Q: The target is a bacterial DUF5615 family PIN-like protein: MKPLDFPLLADENIHPEVIVYLRESGYDIVSVSERGLSGQSDDAILNIAFQDRRIILTHDSDFGRLAILQDLPFVGIIYLRPGHIQASFTIKTIEVIQKQALSVQEKFILVAERTGNSVKIRLRQR

The starting antibody Fv, numbered sequentially along each chain, is: VH: EVQLVESGGNLVQPGGSLRLSCEVSGFTLSKYTMSWVRQAPGQGLEWLSIIYTLSLTHYAESVKDRFTISRPDSKNTLYLQMNSLRAEDTGTYFCARPDPEYPPAILVWGQGTTVTVSS VL: DIQMTQSPSSLSASVGDRVTITCQASQDISNRLNWYQQKPGKAPKLLIYGASKLHTGVSSKFSGSGSGTHFTLTISSLQPEDIATYYCQQNDIPYISFGGGTKVEIK

Co-folded model of the target and the binder:
């Protein structure tokens, strides 16, 4: 499957316009805010995402660290960096993921890092 | 009743400009993703541009930097500004509304407006 | 860009025949493929979305299948009202493109 083919749970630090873009592009995405989960701890969000069979879309590196260091179950994590006040910045990062047509299986961590106009993608775990 | 009505198609010389309009009724334009699609005479469909509900835009490579999709807030009208027109831009231009439940599959189409680019 | 190769470009079949049209993508587009019917002088009409899901109000004689790079549209029993050009469209955003079309005629 491609990374964005999985149902997504957007962390509350993901700009609402990014969520709208992905939903209007045909991706299955819900947010922490829409689920009434604002203020929950990262480990609680990670558990809820796993129970719902959703991957986490986030600007927060803590989800990957929790999943690996505490051996917590997860379906996948897409870590976008940096966060940005303008959604167009983050949407450009996501467009690079969309264009690369990567193939992933469950238990993946994808890091997409934008520097200037370039995006570096790193995929971890098998 | 949802309707899309295109206008502004005309005969224009190569290098010229034209603005197409799509008047919408039966829905609030700003709450929907909108698209333009064209069809050259006797040819297939070609997607041109999309504008998302929060005004992000994408363009097909063939029209990028020449065409601009817009929908000013105070109007219930979608526009396609076409500059530096070429003979290959000749065709019927459709205003299109993707299905909000299954985007971007196109559910609602206008009847089209005809653009001819000829010397 | 994702290229969509649609075949055949035209076909002619008898009333009642089963008709199959194929569409091939230059890369994996998952199930992000739609099928449209366009009758002469008319705007296109959505038939199938998500590769295999029948749009509300469309006859069940149309069916779609496939995923990844290979997709088919099937008309189970061709009738005169099915004379049209059929298009596939990939929507693996930001890449949007149509296939070249398949013109269906009746003998």
């Amino acid at each position: 499957m491609k990374p964005l083919d999985f149902p997504l749970l957007a962390d509350e630090n993901i700009h609402p316009e990014v969520i709208v873009y992905l939903r209007e592009s045909g991706y299955d995405i819900v947010s922490v805010s829409e689920r009434g989960l604002s203020g929950q701890s990262d480990d609680a969000i990670l558990n809820i995402a796993f129970q719902d069979r959703r991957i986490i879309l986030t600007h927060d590196s803590d989800f990957g660290r929790l999943a690996i260091l505490q051996d917590l179950p997860f379906v996948g994590i897409i870590y976008l960096r940096p966060g940005h006040i303008q959604a167009s910045f983050t949407i450009k990062t996501i467009e690079v993921i969309q264009k690369q047509a990567l193939s992933v299986q469950e238990k993946f961590i994808l890091v997409a890092e934008r520097t200037g106009n370039s995006v570096k993608i790193r995929l971890r775990q098998r | 009743e949802v309707q899309l009505v295109e206008s502004g198609g005309n005969l224009v010389q190569p290098g010229g400009s034209l603005r197409l309009s799509c008047e919408v009724s039966g829905f609030t334009l700003s709450k929907y993703t909108m698209s333009w699609v064209r069809q050259a005479p006797g040819q297939g469909l070609e997607w041109l541009s999309i504008i998302y509900t929060l005004s992000l835009t994408h363009y097909a490579e063939s029209v990028k930097d020449r065409f601009t999709i817009s929908r000013p807030d105070s109007k219930n009208t979608l526009y396609l500004q076409m500059n530096s027109l070429r003979a290959e831009d000749t065709g019927t231009y459709f205003c299109a509304r993707p299905d909000p439940e299954y985007p971007p599959a196109i559910l609602v189409w206008g009847q089209g407006t005809t653009v001819t680019v000829s010397s | 860009d994702i290229q969509m190769t649609q075949s055949p470009s035209s076909l002619s079949a008898s009333v009642g025949d089963r008709v199959t049209i194929t569409c091939q993508a230059s890369q994996d587009i998952s199930n992000r493929l739609n099928w449209y019917q366009q009758k002469p002088g008319k705007a296109p009409k959505l038939l199938i979305y998500g590769a295999s899901k029948l749009h509300t109000g469309v006859s069940s004689k149309f069916s779609g299948s496939g995923s990844g790079t290979h997709f088919t549209l099937t008309i189970s029993s061709l009738q005169p009202e099915d004379i049209a050009t059929y298009y596939c469209q990939q929507n693996d955003i930001p890449y949007i493109s149509f296939g070249g079309g398949t013109k269906v005629e009746i003998k």

A: All structures and changes in binding here are computed predictions, not laboratory measurements.

Q: The first candidate is light S30→A, at a CDR-L1 serine that hydrogen-bonds to target D5. How does it fare?

A: It ranks lower than the starting design, which remains the parent, the design each edit builds on. Alanine only grazes D5, and the missing hydroxyl probably accounts for the drop.

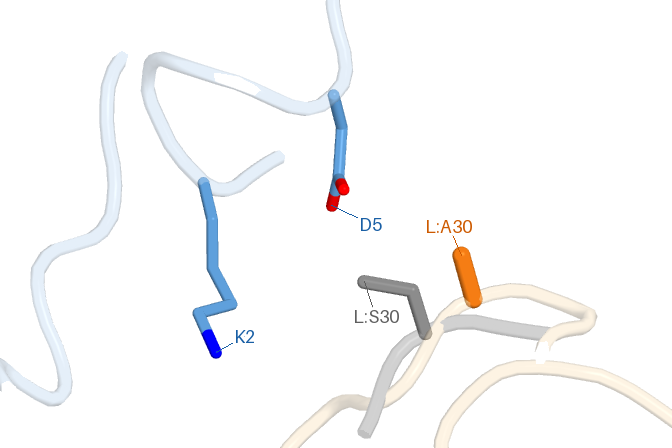
Light S30→A beside target K2 and D5, with the old side chain gray, the new one orange and target residues blue. Only one of the repeated predictions is pictured each time, with dashes for its possible hydrogen bonds; the discussion ignores those that don't recur across predictions.

Q: Heavy T33, in CDR-H1, hydrogen-bonds to target E24. What does T33→V do?

A: This candidate ranks higher and becomes the parent. Valine rests against E24 without the hydrogen bond. It has nearly threonine's shape, with a methyl replacing the hydroxyl, so a compact nonpolar fit may matter more here than the bond.

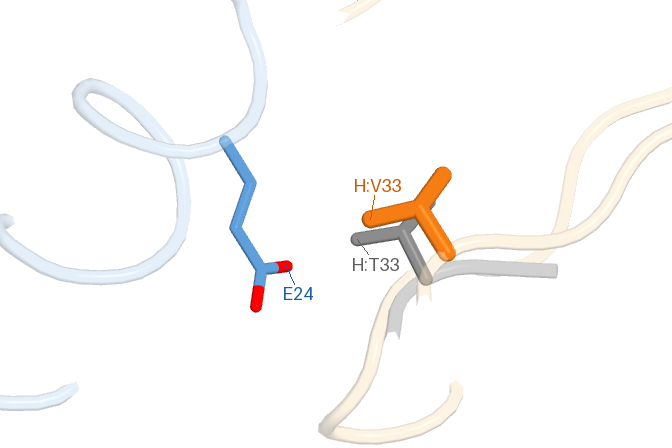
Heavy T33→V beside target E24.

Q: And light S30→T, at the serine bonded to target D5?

A: It ranks lower. Threonine touches D5 but makes no hydrogen bond. Light D92 also ends up near the like-charged D5, and light I93 loses a backbone hydrogen bond to target Q98. The added methyl may keep the hydroxyl from lining up.

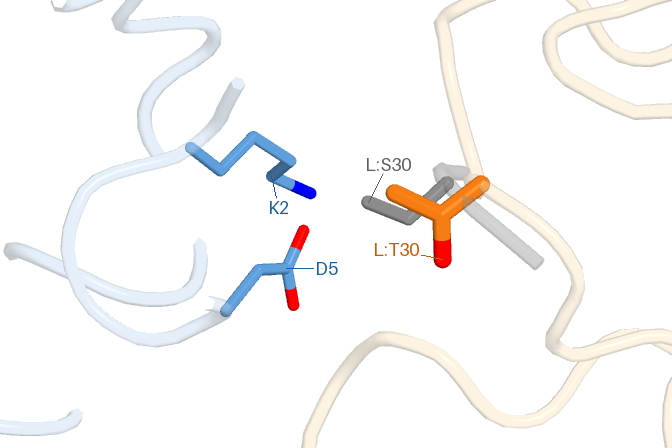
Light S30→T with target K2 and D5.

Q: Light Y95, in CDR-L3, lies against target K99. What comes of Y95→E?

A: The candidate ranks higher, and the edit is carried forward. Glutamate forms a salt bridge with K99, suggesting that an opposite charge suits this lysine better than an aromatic ring. Neighboring contacts also rearrange and may contribute: light Q27 gains a hydrogen bond to the K99 backbone, and light D92 a backbone hydrogen bond to target Y27.

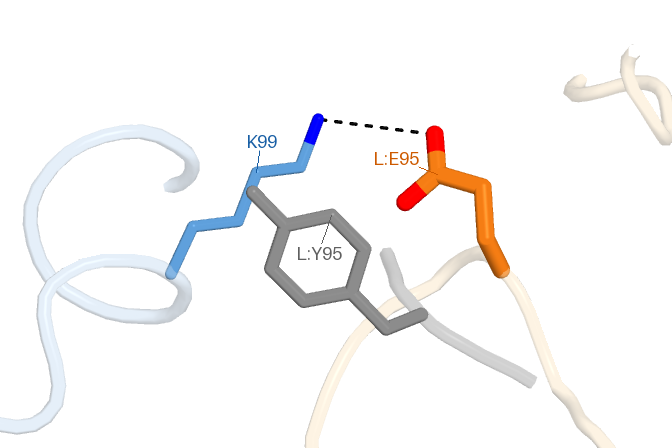
Light Y95→E beside target K99, with the old binder laid onto the new pose.

Q: Heavy P104, in CDR-H3, just brushes target E24 and S25. What about P104→E?

A: That ranks far lower than the parent. The prediction finds no reliable placement for the antibody, so there are no new contacts to interpret. A negative charge near target E24 could be repelled, or the loop could depend on proline's rigidity.

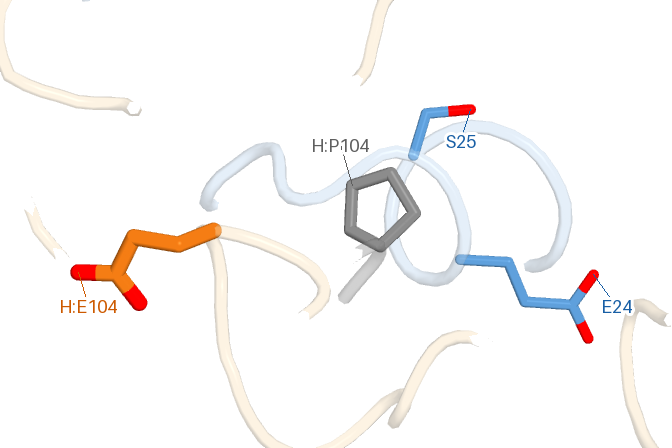
Heavy P104→E near target E24 and S25, with the variant laid onto the parent's pose.

Q: Light P94, in CDR-L3, sits against target E95. How does P94→K compare?

A: It ranks far lower. Lysine makes a salt bridge with target E95, but also approaches the positive target K99. The hydrogen bonds from light Q27 to target K99 and from light S30 to target D5 disappear. Repulsion and these losses plausibly outweigh the new charge pair.

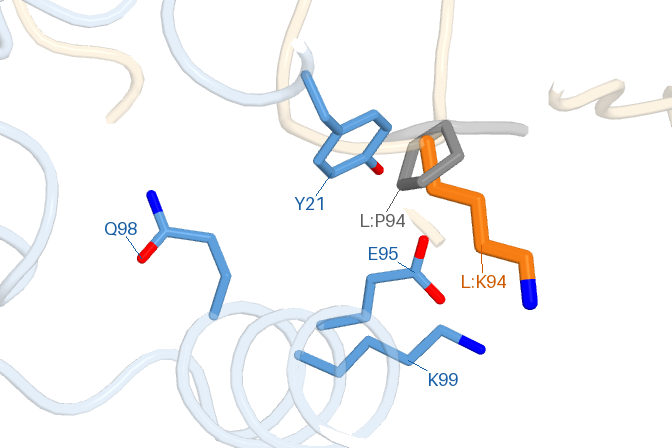
Light P94→K among target Y21, E95, Q98 and K99.

Q: What if that proline against target E95 becomes arginine, light P94→R?

A: This ranks lower than the parent. Arginine also forms a salt bridge with target E95, while heavy H58 loses its hydrogen bond to that glutamate. Both long, positive side chains seem to gain their bridge at the expense of existing contacts.

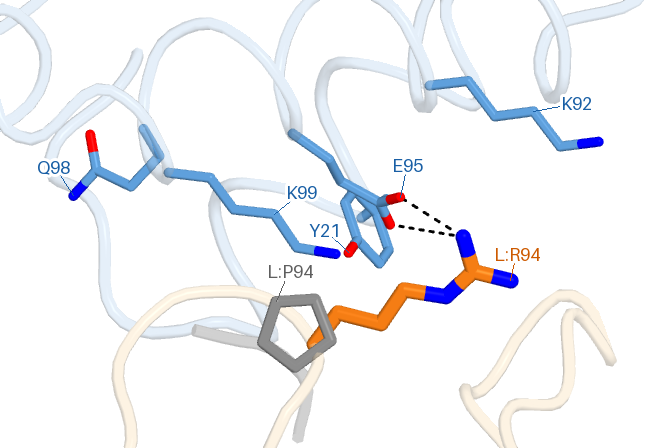
Light P94→R among target Y21, K92, E95, Q98 and K99.

Q: Light D92, in CDR-L3, has a salt bridge to target K2 and a backbone hydrogen bond to target Y27. Where does D92→Y land?

A: Far lower in the ranking. Tyrosine keeps the backbone bond and lies against K2, but the salt bridge is gone, as is the bond from light S30 to target D5. Light Q27 and R32 find new hydrogen bonds, which apparently cannot make up for losing the negative partner of K2.

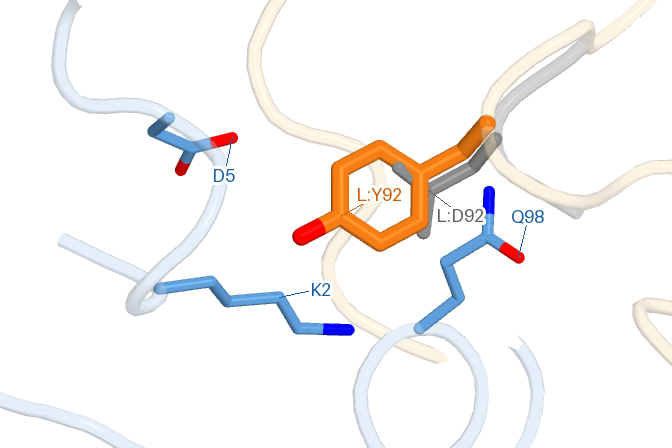
Light D92→Y with target K2, D5 and Q98.

Q: Light I29, in CDR-L1, makes only glancing contact with target K2. What happens with I29→Q?

A: The candidate ranks lower. Glutamine has no consistent contact with the target, and light P94 replaces light I93 against target Q98. These contacts do not explain much; isoleucine may support the loop from within.

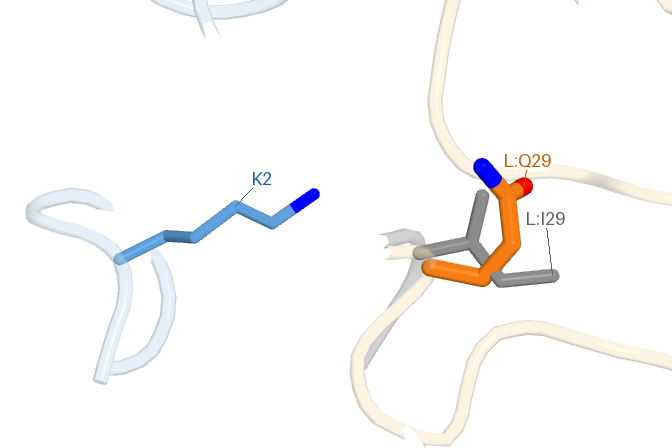
Light I29→Q near target K2.

Q: Heavy P103, in CDR-H3, rests on target E24. What is the effect of P103→G?

A: It ranks higher, giving a new parent. Glycine itself only skims target S25 and G26, but heavy P100 now meets target E24 and heavy P104 settles against S25. A more flexible backbone probably lets these neighboring prolines reach the surface.

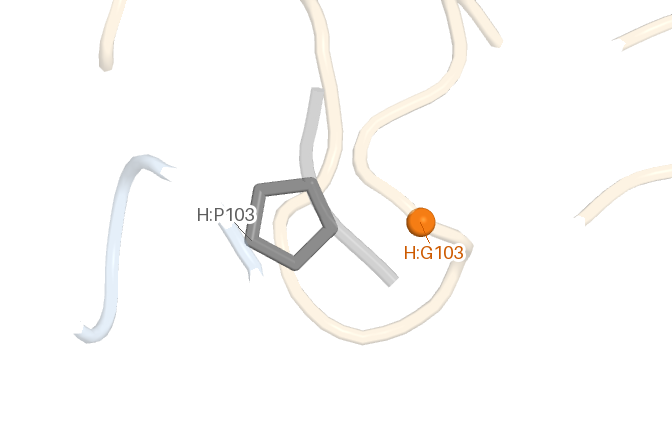
Heavy P103→G, with the old binder laid onto the new pose and no target residue close enough to be drawn.

Q: How about light S30→N, where the serine still hydrogen-bonds to target D5?

A: It ranks lower. Asparagine keeps a hydrogen bond to D5 and presses against it, but light D92 comes near that like charge, and light D28 loses its packing against target K2. The bond alone seems insufficient, and serine's small size probably matters too.

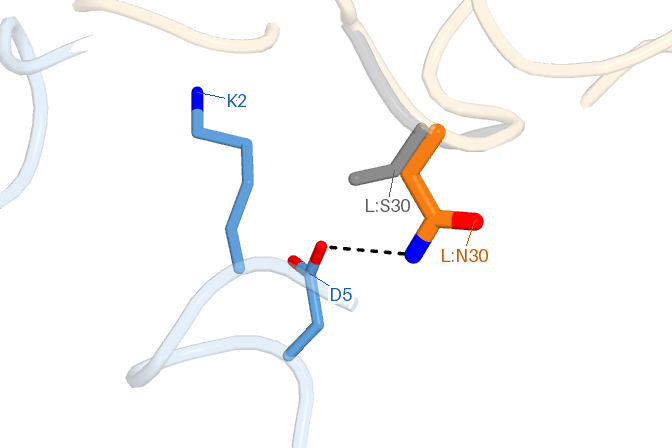
Light S30→N beside target K2 and D5.

Q: Light P94→A removes the proline ring that touches target E95. What is the result?

A: It ranks about level with the parent, which stays. Alanine makes just a faint contact with target Y21. The ring therefore appears dispensable, and the trouble with lysine and arginine more likely comes from their length or charge.

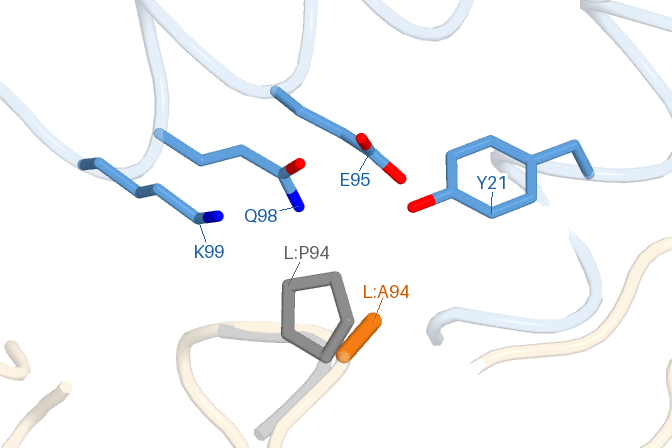
Light P94→A among target Y21, E95, Q98 and K99.

Q: Heavy H58, in CDR-H2, hydrogen-bonds to target E95. How does H58→Y do?

A: The ranking is about the same, so histidine stays. Tyrosine also hydrogen-bonds to target E95 and leans on it, while light P94 loses contact with that residue. Either polar ring seems able to do the job.

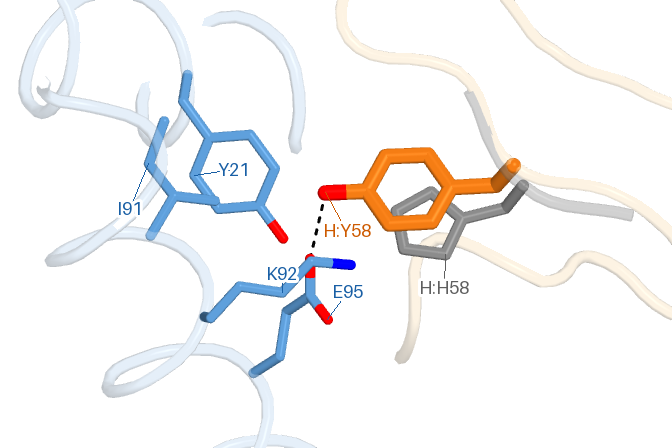
Heavy H58→Y with target Y21, I91, K92 and E95.

Q: Heavy V33 sits against target E24. What does V33→W bring?

A: A far lower rank. Tryptophan hydrogen-bonds to E24 and contacts both it and target S25, but the antibody shifts on the target, and heavy T53 loses its hydrogen bonds and packing with E24. The large ring probably does not fit where valine does, and pushes a well-placed neighbor away.

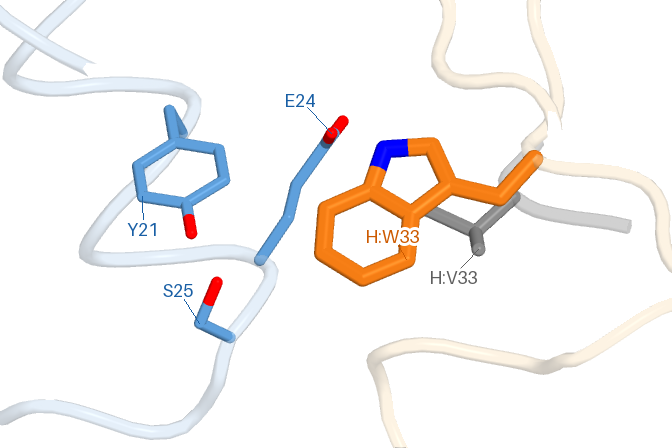
Heavy V33→W beside target Y21, E24 and S25.

Q: Heavy L56, in CDR-H2, touches target Y21. What about L56→Y?

A: It ranks roughly even with the parent and is not kept. Tyrosine hydrogen-bonds to target E17 and lies against target S88 and I91 instead of Y21. This looks like a trade between contacts of similar worth.

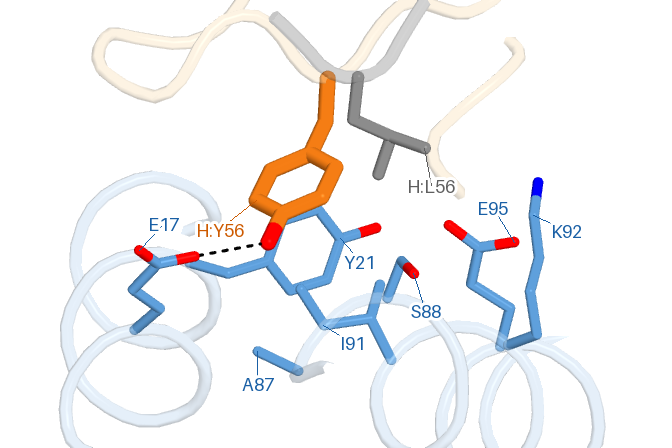
Heavy L56→Y among target residues including E17, Y21, S88 and I91.

Q: In the same loop, heavy L54 contacts target E17 and V20. How does L54→F compare?

A: The rank hardly moves, and leucine stays. Phenylalanine keeps those contacts and also reaches target Y21 and I91. There seems to be room for a ring, though the contacts do not explain why the wider reach brings no predicted gain.

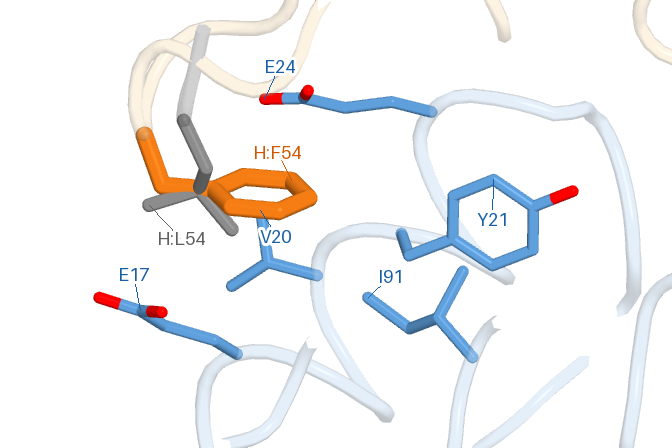
Heavy L54→F with target E17, V20, Y21, E24 and I91.

Q: And light S30→H, replacing the serine that bonds to target D5?

A: This candidate ranks lower. Histidine lies against target M1 and D5 without the hydrogen bond, and light D92 again comes close to D5. Threonine, asparagine and histidine all bring those acids together, while alanine cannot make the bond, so the site appears to need both small size and a hydrogen-bond donor.

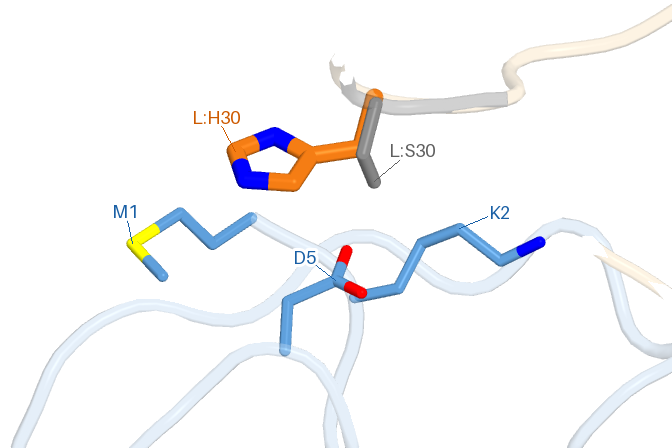
Light S30→H beside target M1, K2 and D5.

Q: Which design ranks highest overall?

A: The one carrying heavy T33→V + light Y95→E + heavy P103→G. It ranks far higher than the start, and its interface is predicted with confidence. Its sequence is: VH: EVQLVESGGNLVQPGGSLRLSCEVSGFTLSKYVMSWVRQAPGQGLEWLSIIYTLSLTHYAESVKDRFTISRPDSKNTLYLQMNSLRAEDTGTYFCARPDPEYGPAILVWGQGTTVTVSS VL: DIQMTQSPSSLSASVGDRVTITCQASQDISNRLNWYQQKPGKAPKLLIYGASKLHTGVSSKFSGSGSGTHFTLTISSLQPEDIATYYCQQNDIPEISFGGGTKVEIK

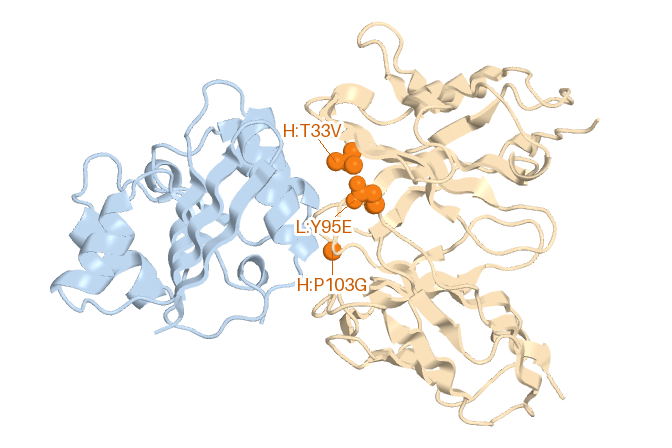
The whole final complex, with the target pale blue, the binder pale orange and side chains that differ from the start as orange spheres.

Q: What does this target want from a binder?

A: Around target E24 and S25, the predictions favor a close fit from compact residues: valine at heavy 33, the hydrogen bonds of heavy T53, and glycine at heavy 103, with heavy P100 and P104 against the helix. Heavy Y52, L54 and L56 cover target E17, V20 and Y21, and heavy H58 bonds to target E95. The larger aromatic residues tried at heavy 54, 56 and 58 are tolerated without clear gain.

On the light chain, they favor matched charges: glutamate at light 95 for target K99 and aspartate at light 92 for target K2. Target D5 pairs with light R32 and with a small donor at light 30, where serine outranks every replacement tried. Light 29 does better as isoleucine than glutamine, and light 94 as proline or alanine than lysine or arginine.

The predictions most disfavor a bulky ring at heavy 33, glutamate at heavy 104, lysine at light 94 and tyrosine in place of the acid at light 92. A new hydrogen bond or salt bridge seems worthwhile only when it outweighs whatever it displaces nearby.